# A minibinder interface on S-protein homolog 4

The target is S-protein homolog 4 from Arabidopsis thaliana: QVKPGSDLKWSTLKSVVTITNRLGDGSTLKLHCKSADDDLGLKILAPNGSWSFKFRPSIVPGVTLFFCHFTWPGQSKWFNIYDDDRDGVRMGIPCIYCIWDIGKYGPCRFSEIDDAFNICYDWNGNRRS

The starting binder has three helices and 63 residues: ETEEEQEKKERRLPLILNLVKVAIEKGGITAEELRDVLTKIEQGDITKELVRMVFRIYRRAMQ

Predicted starting complex, target first:
Amino acid sequence: QVKPGSDLKWSTLKSVVTITNRLGDGSTLKLHCKSADDDLGLKILAPNGSWSFKFRPSIVPGVTLFFCHFTWPGQSKWFNIYDDDRDGVRMGIPCIYCIWDIGKYGPCRFSEIDDAFNICYDWNGNRRS
Amino acid sequence: ETEEEQEKKERRLPLILNLVKVAIEKGGITAEELRDVLTKIEQGDITKELVRMVFRIYRRAMQ
Repeated sequence: QVKPGSDLKWSTLKSVVTITNRLGDGSTLKLHCKSADDDLGLKILAPNGSWSFKFRPSIVPGVTLFFCHFTWPGQSKWFNIYDDDRDGVRMGIPCIYCIWDIGKYGPCRFSEIDDAFNICYDWNGNRRS
Repeated sequence: ETEEEQEKKERRLPLILNLVKVAIEKGGITAEELRDVLTKIEQGDITKELVRMVFRIYRRAMQ
């Protein structure tokens, strides 16, 4: 399903974020993602379950941001699941299909160079070594 | 060709095309490099090695 990603509708580039529950302990992962203009609603993911959304990043670099609240038993975490400064084609480590595994210690994004989920962050948004 | 291999190509191609587009906009890709990338795409040779090559060109162009 295609969803708008920002108020700036002139961009022709489409990106896809995919989020998979990789908590690894059998817990259901709840997530709620938003941008400045969109509320994507609550999603509930069974173990290894996935959810995706499509959007067009703004042609103005650094503008598009989607942030998500992740909850599972005893835990409440926030993460910018798409940040044009980190994930955009003009900044950082770009992705068009931005594929995330959500683990207990933080999200990991898939690397098309390495065919592995090795672009990992802690829950403070810092790159894990 | 397997379903897994086709899925990889489908993810890689938009990435390759958008990084090449940026490299062109920055004037950081040679005609030879562009021809090589396009030939590999035409041949269906959309490998992680091609992704790596395109990232190298892209990063050079962004300097």

The site consists mostly of target loops. Binder helix 1 lies along target V89, R90, P94, I96 and Y97 and forms salt bridges with R90, E112 and D115, while helix 3 spans target V89, P94 and I113. Residues numbered above 63 always belong to the target, and lower numbers belong to the binder unless stated otherwise.

All structures and outcomes here come from prediction, with no binding measured. Each mutant is compared with the parent, the best design up to that point, and its changes are kept only if it is superior.

## Contacts with target I96 and I113

The first mutant changes N to Q at position 18, E to A at 42 and V to A at 51. In the parent, N18 rests on I96, V51 rests on E112, and E42 has no stable partner on the target. The mutant is inferior by the score. Q18 adds V89 and a hydrogen bond to the backbone of target W10, but neither alanine holds a contact and Y58 leaves P94. The packing lost on helix 3 may outweigh the gains.

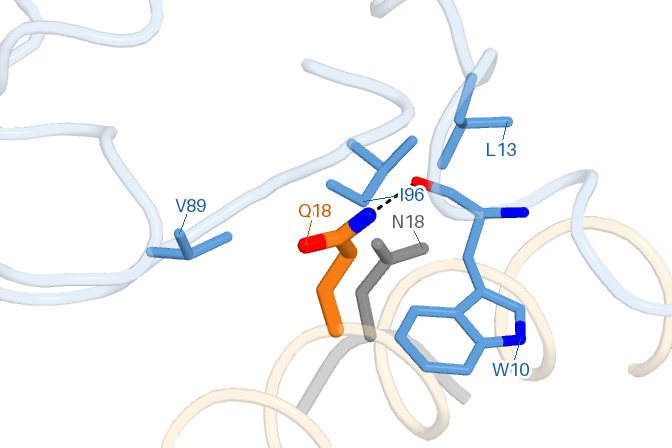
N to Q at position 18 near target W10, V89 and I96, with the old side chain gray, the new one orange and target residues blue. In every panel, a dashed line is a polar contact in that particular model; the text goes by what most predictions agree on, which may be fewer bonds.

The next changes are K to P at position 48, which grazes E112, I113 and D115, and F to L at 55, which lies against P94 and I113. The modelled interaction gets much weaker. P48 meets I113 and L55 keeps both partners, yet L15 loses P94 and I96. Proline may disturb helix 3, or leucine may replace the aromatic ring poorly.

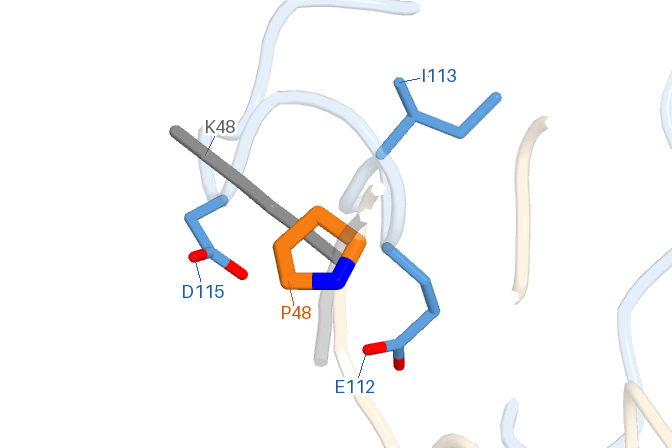
K to P at position 48, with target E112, I113 and D115.

K to R at position 48 is paired with R to L at 52, whose arginine packs against I113 and hydrogen-bonds to its backbone. Predicted binding is essentially unchanged. R48 now bonds to that backbone and forms a salt bridge with D114, while L52 only brushes I113. One arginine plausibly compensates for the other.

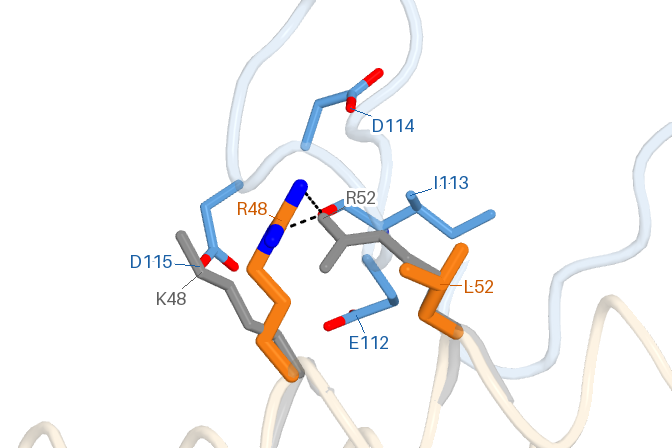
K to R at position 48 and R to L at 52 near target I113 and D114, with the old binder overlaid on the new pose.

## The surface from target V89 to Y97

Another mutant changes R to F at position 11, L to V at 19 and M to D at 62. R11 lies on Y97 and pairs with E112, L19 touches P94, and M62 touches R90. The calculation strongly disfavors the combination. It yields no reliable pose, so loss of the R11 salt bridge is only one possible cause.

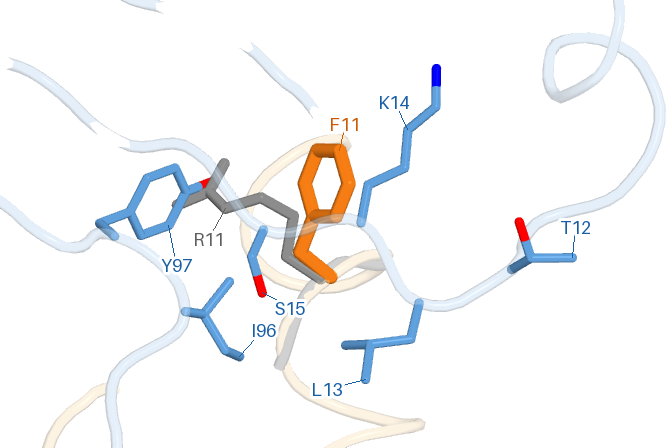
R to F at position 11 near target I96 and Y97, with the old binder overlaid on the new pose.

Three aromatic changes come together: K to Y at position 8, N to F at 18 and Y to W at 58. K8 skims D115, N18 meets I96, and Y58 covers V89 and P94 while bonding to the V89 backbone. This mutant is predicted to bind far worse. Y8 reaches F110, F18 adds target T12 and V89, and W58 adds R90 and M91, but R11, P14 and L15 each lose some packing. The added bulk may displace helix 1.

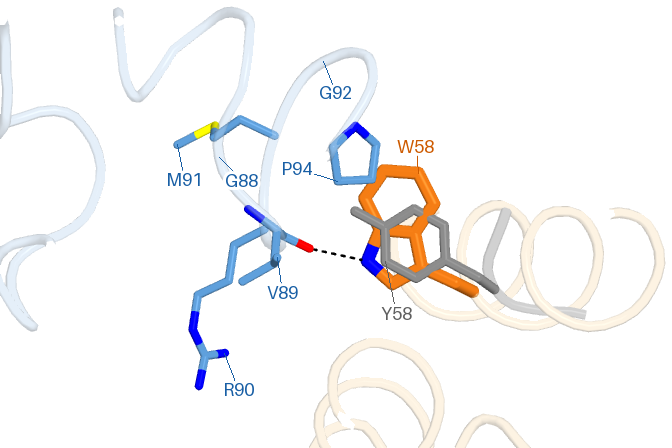
Y to W at position 58, with target V89, R90, M91 and P94.

N to Q at position 18, beside I96, recurs with E to A at 25, the salt-bridge partner of R90. The modelled interaction gets weaker. Q18 trades I96 for target L13 and V89, and A25 makes no lasting contact. Either the missing charge pair or the longer amide could be responsible.

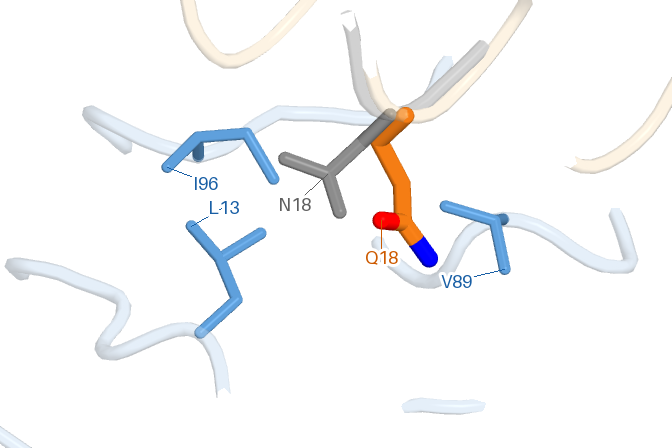
N to Q at position 18, with target L13, V89 and I96.

## Where helices 1 and 3 share the site

P to D at position 14 replaces a residue resting on I96, and K to S at 48 shortens one at the edge of I113. The mutant is far inferior by the score. D14 hydrogen-bonds to Y97 and S48 touches I113, but L15 leaves I96 and the E25 salt bridge breaks. A charged group may be a poor substitute for proline beside hydrophobic I96.

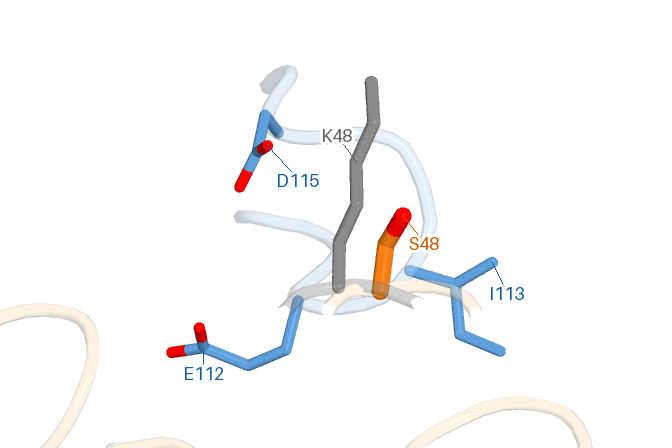
K to S at position 48, with target E112, I113 and D115.

Q to N at position 43, outside the interface, accompanies F to M at 55, over P94 and I113. Predicted binding is much worse. N43 stays unengaged, M55 keeps only P94, and V51 and Y58 lose packing. As with leucine, the likely deficit is the ring at 55.

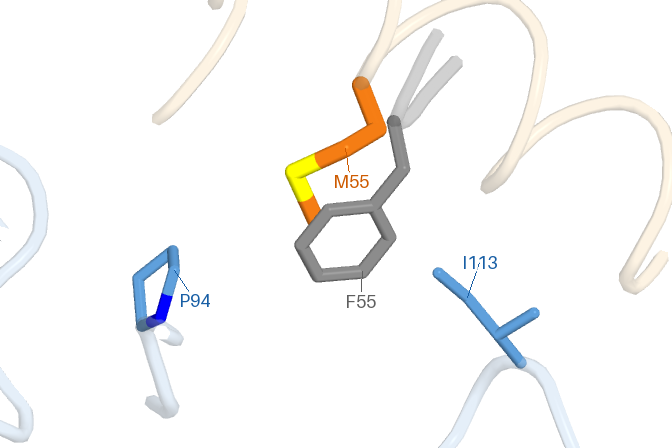
F to M at position 55, with target P94 and I113.

The next mutant changes N to P at position 18, V to L at 51 and R to K at 52, which contact I96, E112 and I113 respectively. It is heavily disfavored by the calculation. P18 shifts to target L13 and V89, L51 adds I113, and K52 lacks the backbone hydrogen bond. A mid-helix proline probably distorts helix 1, where P14 and L15 both lose I96.

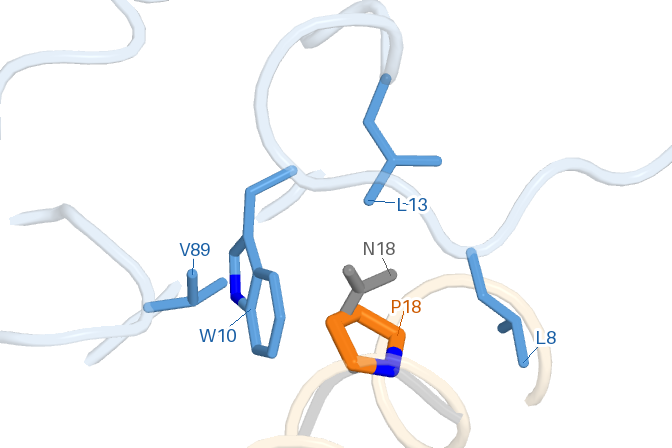
N to P at position 18 near target L13 and V89, with the old binder overlaid on the new pose.

N to A at position 18 and F to Y at 55 again alter the contacts with I96, P94 and I113. This mutant is predicted to bind better and becomes the parent. A18 keeps I96, and Y55 keeps I113 but not P94. The contacts do not explain the gain, although alanine favors helices and tyrosine preserves the ring.

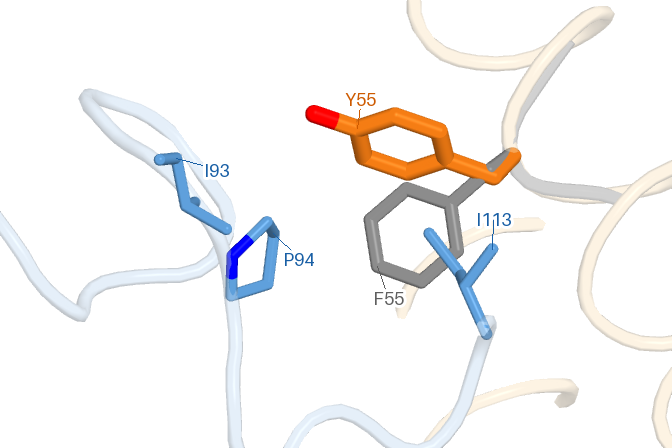
F to Y at position 55, with target I93, P94 and I113.

## The charged edges at target R90 and D115

K to M at position 21 removes a positive charge near R90, while K to R at 48 replaces the lysine skimming E112, I113 and D115. The modelled interaction gets stronger, and both changes are kept. M21 just reaches target W10, and R48 packs against I113 and D115 and bonds to the I113 backbone, this time with R52 present. Relief of repulsion and the added bond may each contribute.

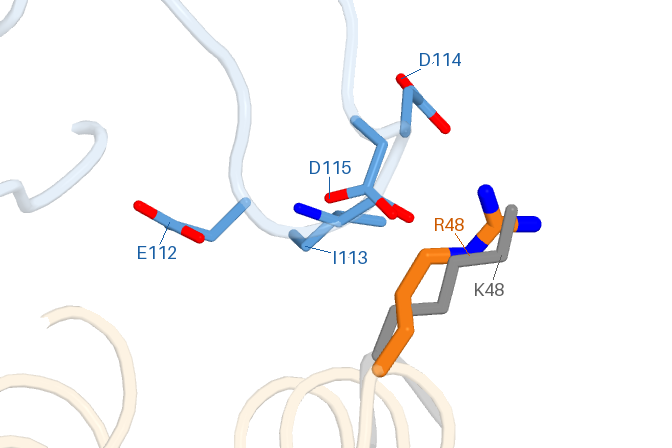
K to R at position 48, with target E112 through D115.

R to H at position 48 then replaces that arginine, alongside M to Y at 62, which lies on R90. The mutant is inferior by the score. Y62 gains a bond to the R90 backbone, but H48 makes only glancing contacts. Histidine may be too short to engage the loop, though a cost from Y62 cannot be excluded.

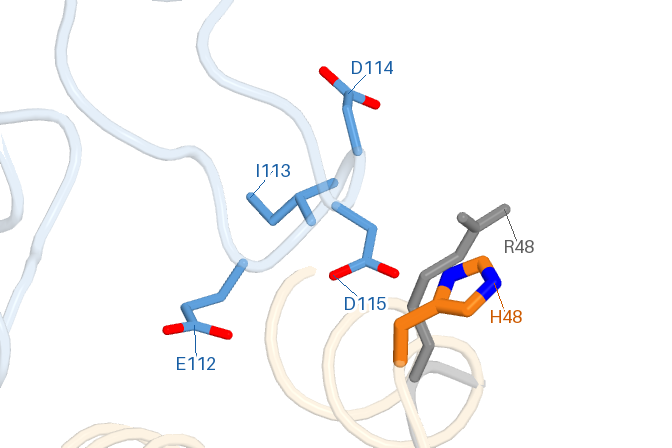
R to H at position 48, with target E112 through D115.

## Target P94 and the acidic loop

L to M at position 19, on P94, comes with R to S at 35 and D to E at 45, neither in regular contact with the target. The calculation slightly favors this mutant, and all three changes are carried forward. M19 stays on P94, while S35 and E45 remain unengaged. V51 gains I113 and Y58 bonds to the G92 backbone, although A18 leaves I96. Flexible methionine may let helix 3 settle closer.

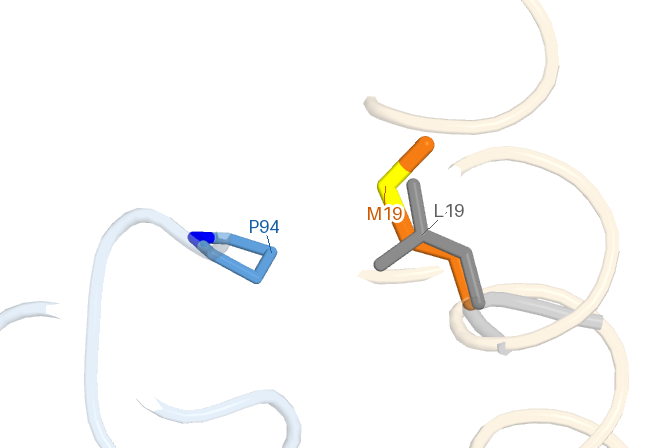
L to M at position 19, with target P94.

K to N at position 8, at the fringe of D115, joins L to Y at 15, which sits among P94, I96 and E112. The mutant is predicted to bind worse. N8 has no stable contact, Y15 exchanges I96 for C95, M19 leaves P94, and R48 loses its backbone bond. Tyrosine seems too large for this central position.

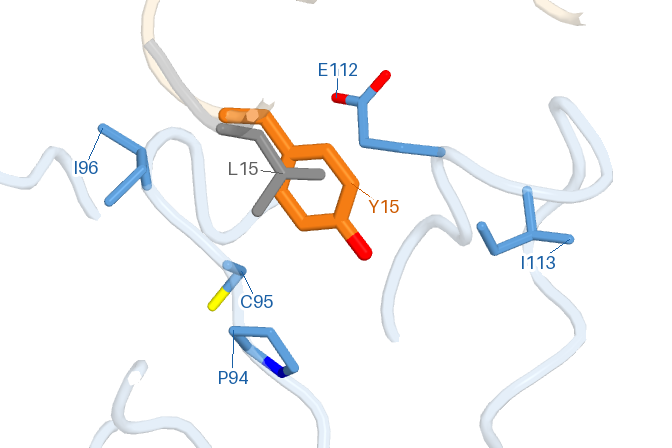
L to Y at position 15, with target P94, C95, I96 and E112.

R to K at position 12 alters the salt-bridge partner of D115, and Y to W at 58 enlarges the ring over V89 and P94. The mutant is level with the parent by the score. K12 pairs with both E112 and D115, and W58 keeps the V89 bond, but the G92 bond and the R48 bond to I113 disappear. Gains and losses may cancel, and the earlier aromatic mutant probably suffered more from its helix 1 changes.

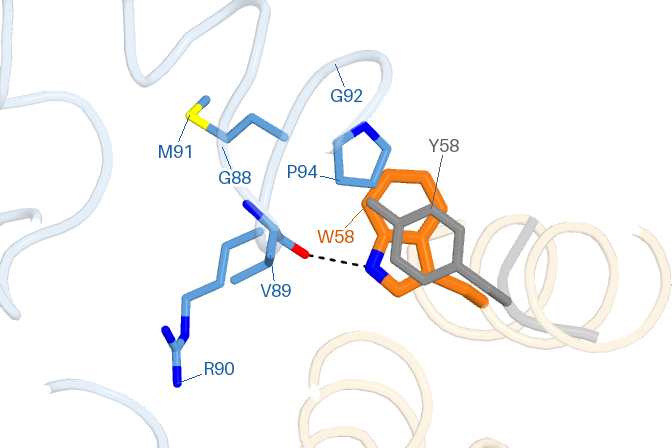
Y to W at position 58, with target V89, M91, G92 and P94.

Q to R at position 6, away from the interface, is combined with R to K at 48, whose arginine engages I113 and D115. Predicted binding stays about the same. R6 finds no partner and K48 only packs against I113, while K8 gains a salt bridge with D115. Arginine at 48 thus appears dispensable here, and M21 may have supplied much of their joint gain.

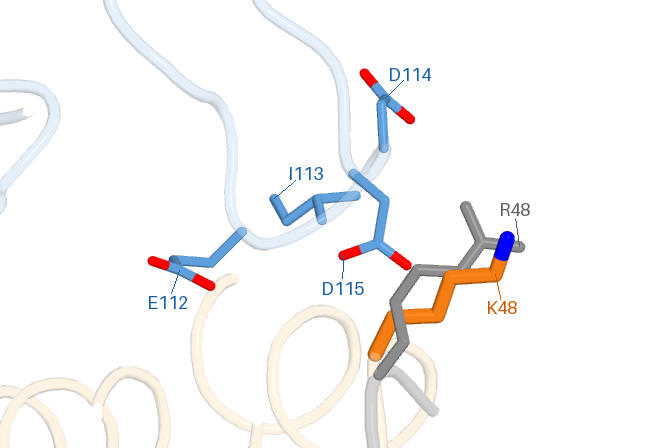
R to K at position 48, with target E112 through D115.

## The interface as a whole

The best design carries A18, M19, M21, S35, E45, R48 and Y55. It has a confidently modelled interface and is predicted to bind far better than the starting binder.

Its sequence is: ETEEEQEKKERRLPLILAMVMVAIEKGGITAEELSDVLTKIEQGEITRELVRMVYRIYRRAMQ

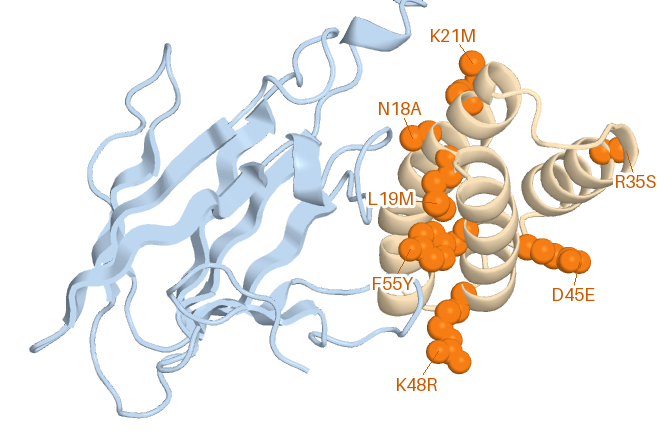
The final complex, with the target pale blue, the binder pale orange and side chains that differ from the start as orange spheres.

The predictions favor a binder that covers target V89, P94 and I96 with modestly sized nonpolar side chains: P14, L15, A18, M19 and V22. On helix 3 they favor aromatic rings at 55, against I113, and at 58, where tyrosine or tryptophan can also bond to the V89 backbone, with V51 and M62 packing on either side. Around this core, they favor positive residues at 11, 12, 48 and 52 facing the acidic loop from E112 to D115, and E25 with a neutral residue at 21 near R90.

Because the changes came in groups, individual effects remain inferences. The calculations nevertheless argue against bulky residues at 15 or 18, proline at 18, a nonaromatic residue at 55, and removing the salt bridges of R11 or E25. New peripheral contacts seldom make up for disturbed packing on P94 and I96.